# Pairing a strand and covering a helix: a minibinder for an enterococcal UmuC domain protein

A site that combines a β-strand with a partly nonpolar helical face poses two chemical problems at once. The strand's backbone needs hydrogen-bond partners in the right register, while the hydrocarbon beside it needs side chains of complementary shape. Here the site belongs to a UmuC domain-containing protein from Enterococcus, and the binder has 63 residues. All structures and binding effects described below are computed, and none has been tested by experiment.

Target sequence: MKLFNCNNAYEMAKKIQLKVKEQTGIYVTVGIGANPLLAKLALDNGAKHSKDFIAEWRYEDVQEKVWGISPMTEFCGIGHRTVKRLNWLGIRTIREIAEADPYRLKREFGVMGLQLFAHSWGVDRSFLGQKKSAAKVDKSLGKIN

Starting binder sequence: MPERMRRAVEITLELLLEFRELAPDEDVVIRIPAPDGPRPKSLDPDDGIVDVHFSKNNDIVVN

This is the structural model for those sequences.
């Protein structure tokens, strides 16, 4: 019987989890998303607290789930220093990042400010951290505005 | 890497290659925790040892 006789990503994640547990005794956690950012956020913020340790976050989940991430240090790419700077600007929640002027964020944080804004809407700009393909990402963010 | 964790990574990678055919529009991250290491189990979200990333547009990546 094939392990992948299932109809959706969530069911397949459960079968992977079961198979790994069965073969190794290790219980893995799974995040599923419409892009790599949402998959990682689902892993770190949804799956960790779910009954099955599996979470699937889609684009329509952003306002309910991404904006609900608290504290802000649980949001990818935000450390304690960045949270302090955001707080000084009156920004205390992920929703407030999403509702901020992205050009103000760019002025205050540079490229990271644009990444924070995009990430708060569930739009993935994480690949910039590997290779600094700034022209590609800046074009995308500029076109969206 | 402990032997059980190595096996967990290998099994995960094999199954994720098949995952691509079933859910081509999804991205998946699988966190494989340290088994019975000296650290106590933690509620810290970064407590995982290995994350396996499957991206619909890229190769599978192990971090």
């Amino acid at each position: 019987m094939k392990l992948f006789n299932c109809n959706n990503a969530y069911e397949m994640a459960k079968k992977i989890q079961l198979k790994v547990k069965e073969q190794t005794g290790i219980y893995v956690t799974v995040g599923i998303g419409a892009n790599p950012l949402l998959a990682k956020l689902a892993l770190d913020n949804g799956a960790k607290h779910s009954k099955d340790f599996i979470a699937e976050w889609r684009y329509e989940d952003v306002q309910e789930k991404v904006w609900g991430i608290s504290p802000m240090t649980e949001f990818c790419g935000i450390g304690h220093r960045t949270v302090k700077r955001l707080n000084w600007l009156g920004i205390r929640t992920i929703r407030e990042i999403a509702e901020a002027d992205p050009y103000r964020l760019k002025r205050e944080f540079g490229v990271m400010g644009l990444q924070l804004f995009a990430h708060s809407w569930g739009v993935d700009r994480s690949f910039l951290g590997q290779k600094k393909s700034a022209a590609k990402v800046d074009k995308s963010l500029g076109k969206i505005n | 890497m402990p032997e059980r964790m190595r096996r967990a990574v290998e099994i995960t990678l094999e199954l994720l290659l098949e995952f691509r055919e079933l859910a081509p529009d999804e991205d998946v991250v699988i966190r494989i925790p340290a088994p019975d290491g000296p650290r106590p189990k933690s509620l810290d979200p970064d407590d995982g040892i290995v994350d396996v990333h499957f991206s619909k547009n890229n190769d599978i990546v192990v971090n």

In the starting model, the binder's first strand pairs Asp27, Val29 and Arg31 with target Gly33, Gly31 and Thr29, respectively. Its first helix lies along the target helix that carries Met12, Ile16 and Val20. Each variant is made from, and compared with, the current lead, initially this starting design. Mutations are always in the binder, and target residues are identified as such.

## 1. D46R

The predicted effect of D46R on binding is neutral. Neither aspartate nor arginine keeps a lasting contact with the target from this loop, so the charge reversal probably has nothing to act on. The starting design remains the lead.

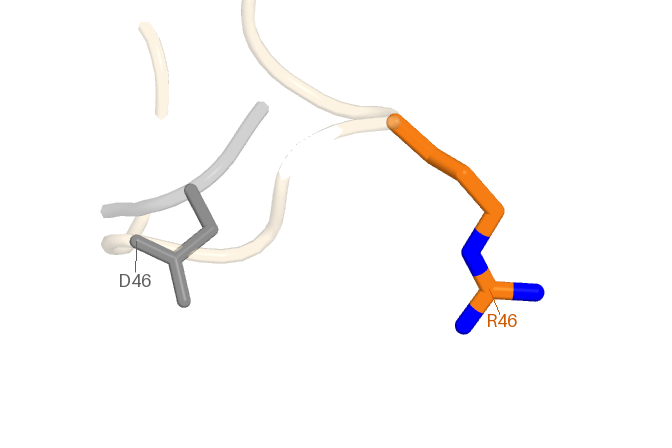
D46R, with the old binder superposed on the new pose, the old side chain gray and the new one orange; target residues, blue in these close-ups, are too distant to appear. These views use one predicted model apiece and draw its polar contacts as dashes; the text counts only contacts that most of the models share.

## 2. E26D

Relative to the current lead, E26D leaves the modelled association unchanged and is not kept. The shorter loop residue still touches target Ala9 and Ile32, forms a salt bridge with target Arg58 and lies near the like charge of target Glu56. Either acid apparently strikes the same balance of attraction and repulsion.

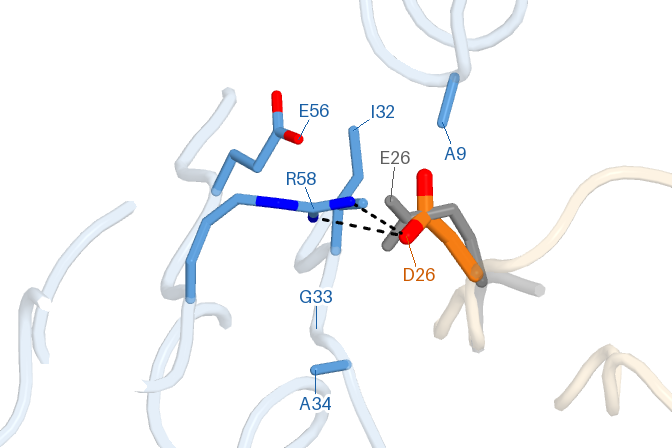
E26D beside target Ala9, Ile32, Glu56 and Arg58.

## 3. R4T

With R4T, predicted affinity is retained, and the lead stands. Arg4, in the first helix, donates a hydrogen bond to the backbone of target Thr24 and rests against target Ile26, whereas threonine only grazes them. Binder Ile32 now reaches target Ile26, which may compensate, although binder Glu26 loses its contact with target Ala9.

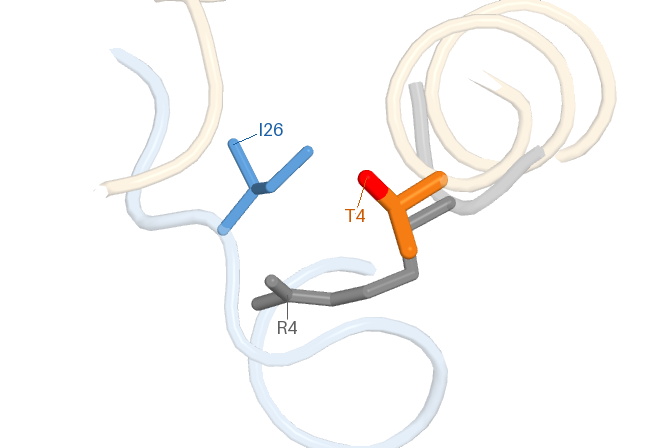
R4T near target Ile26, with the old binder superposed on the new pose.

## 4. L43A

L43A is computed to be neutral for binding and is not adopted. This loop position makes no persistent target contact with either side chain. Binder Ile32 again picks up target Ile26, without evident benefit.

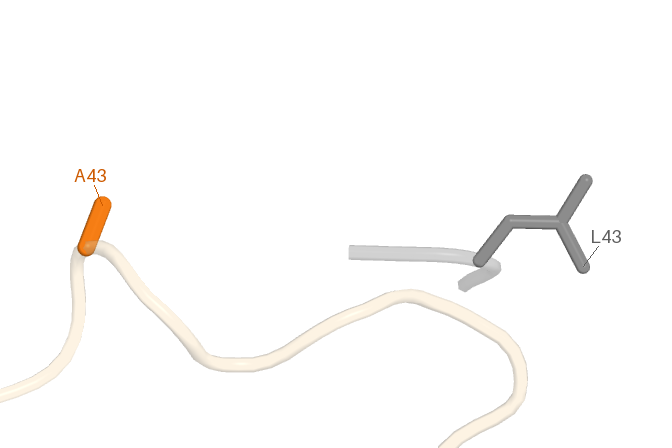
L43A, with the old binder superposed on the new pose and no target residue near enough to draw.

## 5. A8L/T12M/E18R/I30V

Against the current lead, A8L/T12M/E18R/I30V weakens the predicted association and is discarded. In the lead, helix residues Ala8 and Glu18 touch target Thr24 and Phe4, Thr12 skims target Val20, and strand residue Ile30 sits against target Ile16, Val28 and Val30. The variant cannot be placed reliably. Added bulk on the helix and lost bulk on the strand are both plausible causes, but they cannot be separated.

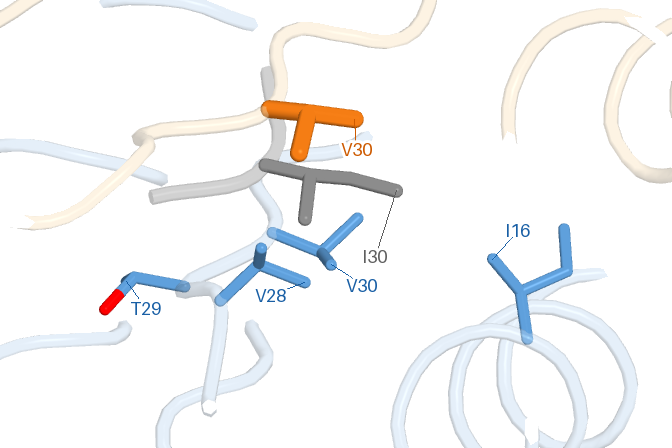
I30V with target Ile16, Val28, Thr29 and Val30.

## 6. I30K

Predicted affinity falls sharply with I30K, which is rejected. Ile30 occupies the nonpolar patch formed by target Ile16, Val28 and Val30, where helix meets strand. With lysine, no trustworthy binding geometry emerges. The likely reason is that its charged amine would have to shed water among hydrocarbon groups that offer nothing in return.

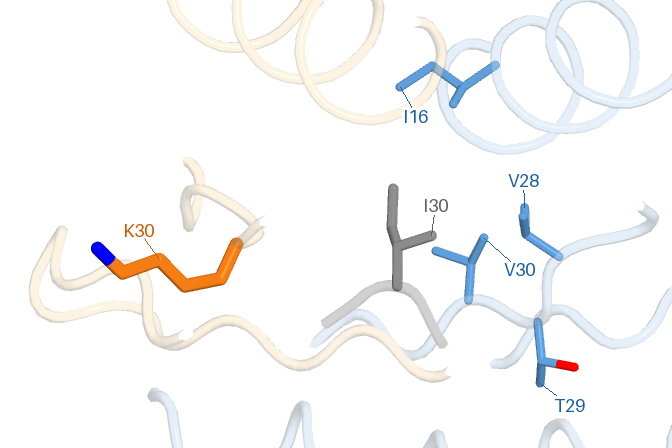
I30K superposed on the earlier design's pose, beside target Ile16, Val28 and Val30.

## 7. A23L

The predicted effect of A23L is favorable, and this variant becomes the lead. Alanine, in the loop after the first helix, touches target Ala9, whereas leucine reaches target Met12. Nearby contacts rearrange: binder Val28 gains target Met12 as binder Leu22 loses it, and binder Phe19 trades target Ala9 for Cys6 and Ile16. The larger aliphatic group probably covers the flexible, nonpolar methionine more effectively.

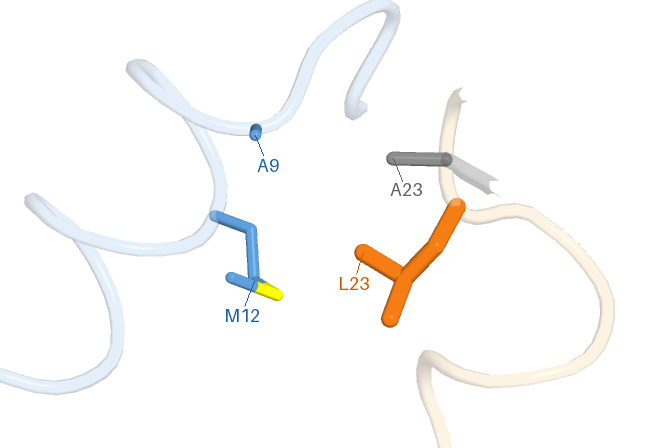
A23L with target Ala9 and Met12.

## 8. E26S

E26S does not appreciably alter the modelled association relative to the current lead, which is kept. Serine gives up close contact with target Ala9 and Ile32 but also removes the negative charge near target Glu56. These changes may cancel, or, as the tolerance of aspartate also allows, this position may contribute little.

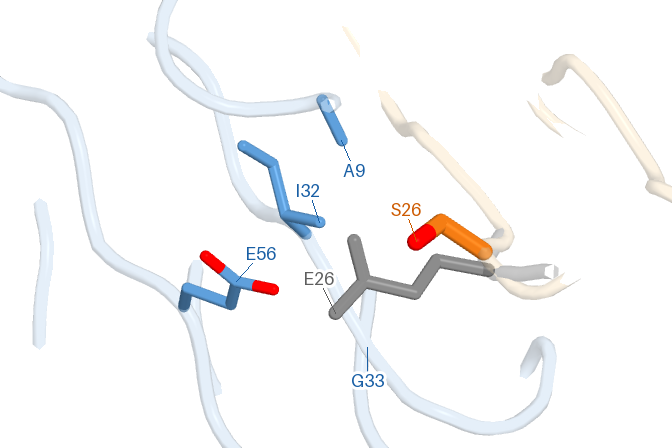
E26S near target Ala9, Ile32, Gly33 and Glu56.

## 9. I32V

With I32V, predicted affinity diminishes, so isoleucine stays. Both residues contact target Val28 from the end of the binder's first strand, and the pattern of contacts does not explain the loss. One possibility is that valine, a carbon smaller, fills the space less snugly.

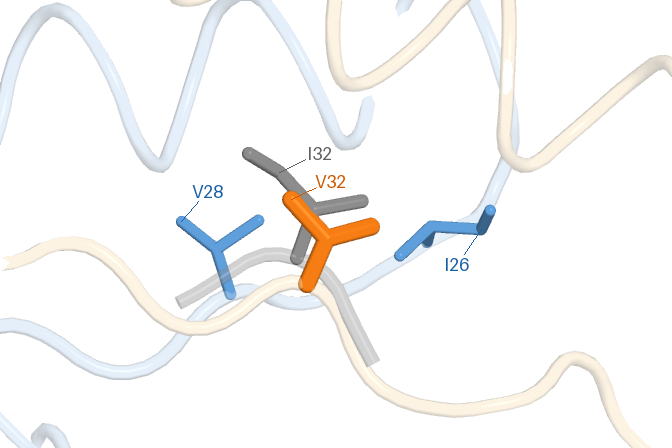
I32V beside target Ile26 and Val28.

## 10. R7P/L16F/E26S/I32L

R7P/L16F/E26S/I32L is predicted to be strongly unfavorable and is dropped. Pro7 has only a marginal contact with target Thr24, against which Arg7 rests. Phe16 keeps target Ile16 but loses Met12, Ser26 withdraws from target Ala9 and Ile32, and Leu32 still meets target Val28. Binder Arg4 also loses its hydrogen bond, and binder Ile11 leaves target Val20.

Proline lacks an amide hydrogen and could distort the helix, which would fit these losses. E26S alone is neutral, but the other mutations are not tested separately.

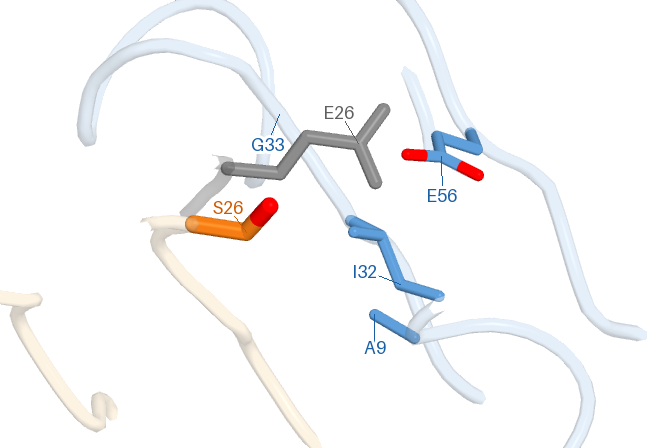
E26S, one mutation of this variant, near target Ala9, Ile32, Gly33 and Glu56.

## 11. D27N

Relative to the current lead, D27N strengthens the predicted association and is carried forward. At the start of the binder's first strand, asparagine preserves the backbone pairing with target Gly33 and the contacts with target Asn35 and Pro36. It adds hydrogen bonds to the backbone of target Gly33 and Ala34. An amide can donate to carbonyl oxygens where a carboxylate cannot, and it is easier to desolvate, so either property could underlie the gain.

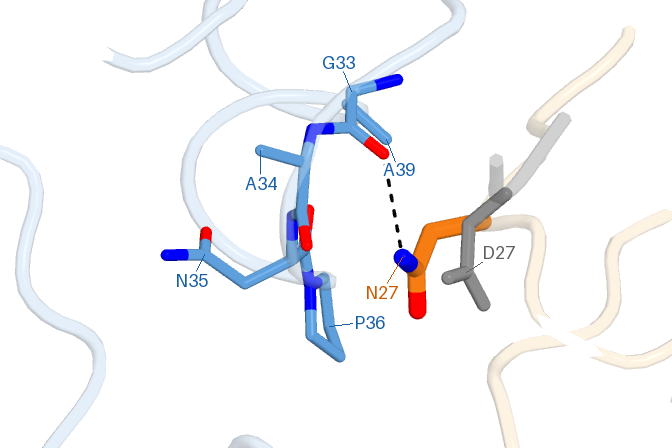
D27N with target Gly33, Ala34, Asn35 and Pro36.

## 12. L15I/F19Y/V29I/D46R

Predicted affinity improves with L15I/F19Y/V29I/D46R, which becomes the lead. On the helix, Ile15 keeps target Ile16 and Lys19 while exchanging target Leu3 for Lys15. Tyr19 keeps target Met12, trades target Ala9 for Cys6 and hydrogen-bonds to target Lys15, which phenylalanine's side chain cannot do. On the strand, Ile29 retains the pairing with target Gly31 and adds target Lys40 to its contacts with target Ala39 and Leu43. Arg46 remains outside the interface.

The binder also shifts, releasing target Phe4 and bringing its Thr12 against target Ile16. A better fit of helix and strand is plausible, but no single mutation can take the credit.

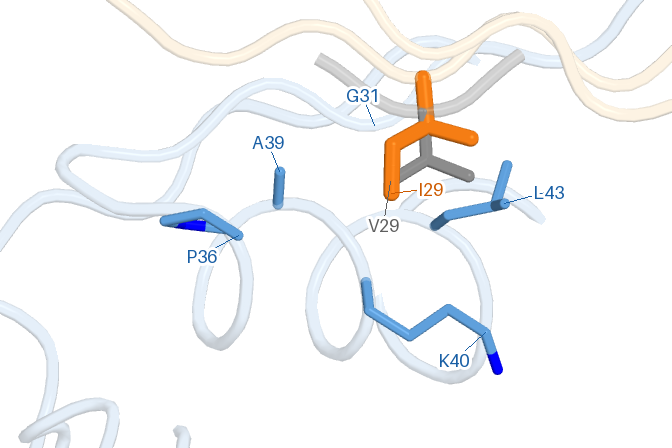
V29I with target Gly31, Ala39, Lys40 and Leu43.

## 13. L16V/L22E/D44V/D47N

The computed effect of L16V/L22E/D44V/D47N is favorable, and all four mutations enter the lead. Helix residue Val16 keeps target Met12 but gives up target Ile16. Loop residue Glu22, like the leucine before it, only brushes target Cys6 and Asn7, while loop positions 44 and 47 stay clear of the target.

The binder repositions again. Its Phe54, on the second strand, now reaches target Ile16, and its Pro24 and Glu26 meet target Ala9. The smaller valine may make room for the aromatic ring, although the grouped mutations leave this unproven.

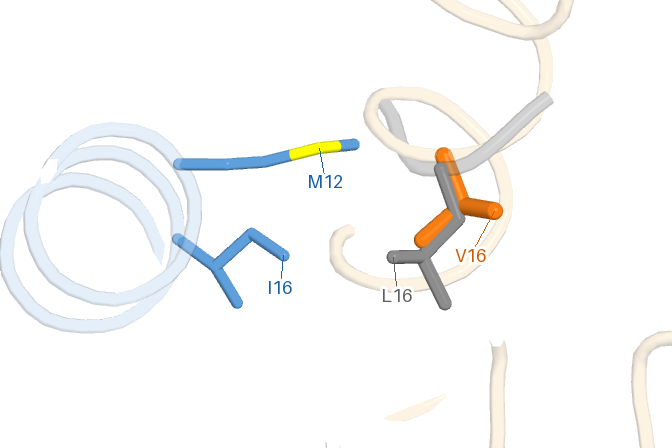
L16V near target Met12 and Ile16, with the old binder superposed on the new pose.

## 14. E21K

Compared with the current lead, E21K leaves the predicted association about the same and is not retained. Neither side chain engages the target consistently from this loop. As at binder position 46, a charge reversal away from the interface seems to matter little.

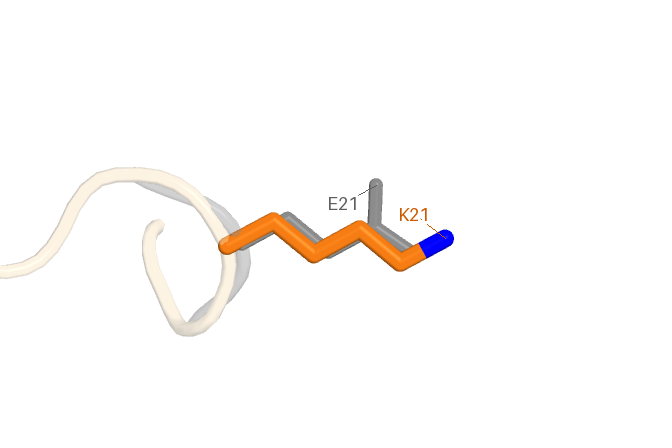
E21K, with the old binder superposed on the new pose and no target residue within drawing range.

## 15. T12S/I15W/E26R/R31Y

With T12S/I15W/E26R/R31Y, predicted affinity drops steeply, and the lead is unchanged. In the lead, binder Thr12 and Ile15 both cover target Ile16, and binder Glu26 touches target Ala9 and Ile32. Binder Arg31 lies along target Leu43 and forms a salt bridge with target Asp44, despite the nearby positive charge of target Lys40.

The variant has no dependable docked structure. Tyrosine cannot replace the salt bridge, and tryptophan may crowd the helices, but neither explanation is tested alone.

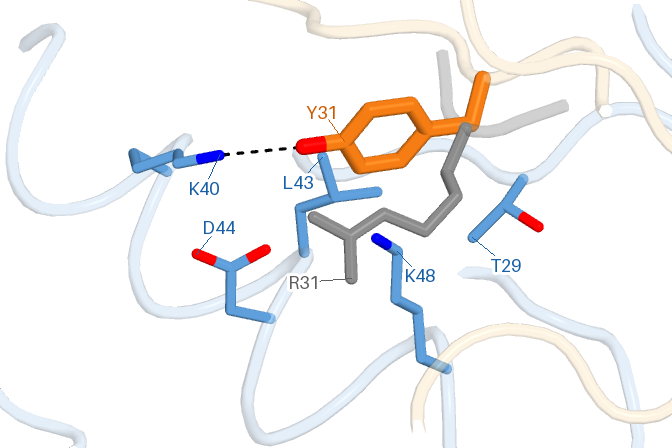
R31Y with target Thr29, Lys40, Leu43, Asp44 and Lys48.

## 16. A8L/V16W/F54I/N57G

A8L/V16W/F54I/N57G is computed to be highly unfavorable and is set aside. Leu8 makes firmer contact than alanine with target Thr24 and Ile26, and Trp16 touches target Ile16 instead of Met12. Ile54 loses the contacts that phenylalanine makes with target Met12 and Ile16, while loop residue Gly57 just grazes target Lys139.

The binder moves, losing the hydrogen bond from its Arg4 and the contacts of its Ile11 with target Lys19 and Val20. Larger side chains may push the helix out of its seat, though the loss of Phe54 could matter as much.

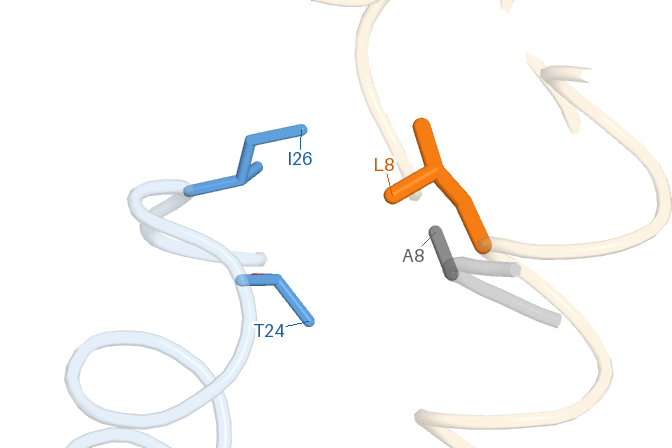
A8L near target Thr24 and Ile26, with the old binder superposed on the new pose.

## 17. R4Y/L23T/N27D/R31L

Relative to the current lead, R4Y/L23T/N27D/R31L greatly weakens the predicted association and is rejected. No reliable complex is obtained. The mutations remove the arginine that binds the backbone of target Thr24, the leucine over target Met12, the amide beside target Gly33 and the salt-bridge partner of target Asp44. N27D undoes an individually favorable mutation and probably contributes, but the size of each contribution is unknown.

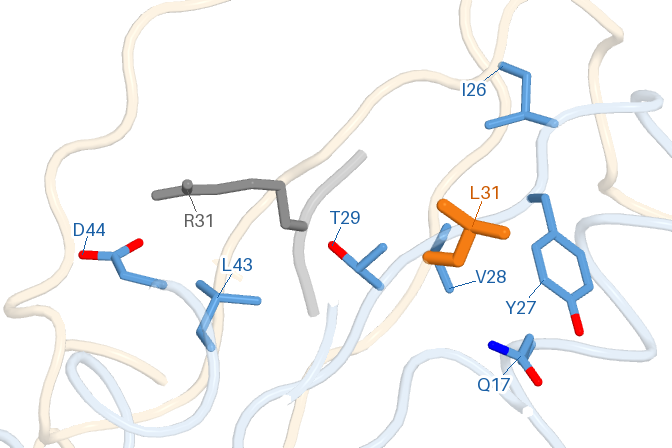
R31L superposed on the earlier design's pose, with target residues including Thr29, Leu43 and Asp44.

## What the target asks of a binder

The best design is variant 13, which carries L15I/L16V/F19Y/L22E/A23L/D27N/V29I/D44V/D46R/D47N. It is predicted to bind far better than the starting design, and its interface is modelled with confidence.

Final binder sequence: MPERMRRAVEITLEIVLEYREELPDENVIIRIPAPDGPRPKSLVPRNGIVDVHFSKNNDIVVN

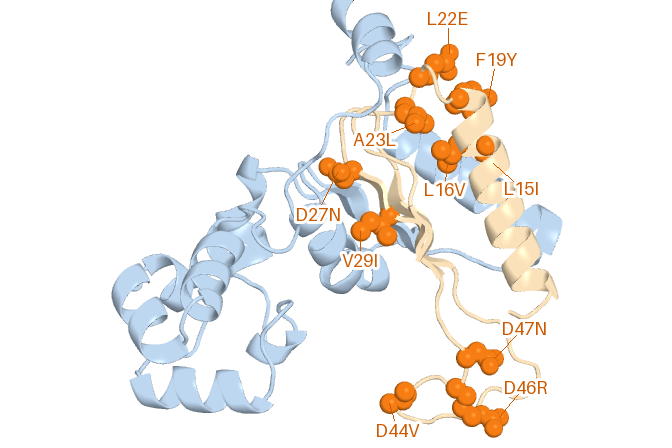
The final complex, with the target pale blue, the binder pale orange and side chains that differ from the start shown as orange spheres.

The predictions favor a binder strand that pairs with target Gly33, Gly31 and Thr29 through positions 27, 29 and 31. Single mutations support isoleucine over lysine at 30, facing target Ile16, Val28 and Val30, isoleucine over valine at 32, and leucine over alanine at 23, against target Met12. They also support a neutral amide at 27, although its additional hydrogen bonds do not persist in the final model.

Other preferences rest on modelled contacts and grouped mutations. Binder Ile11, Ile15, Val16, Tyr19 and Phe54 cover the target helix with aliphatic and aromatic surface, Ile29 meets target Ala39 and Leu43, and Arg31 complements target Asp44. Binder positions 4, 21, 26, 43 and 46 tolerate the single replacements tried.

Above all, the predictions argue against placing charge in the nonpolar patch or trimming binder Ile32. More tentatively, they disfavor proline or much bulkier residues on the contacting helix, and the loss of binder Arg31 or Phe54.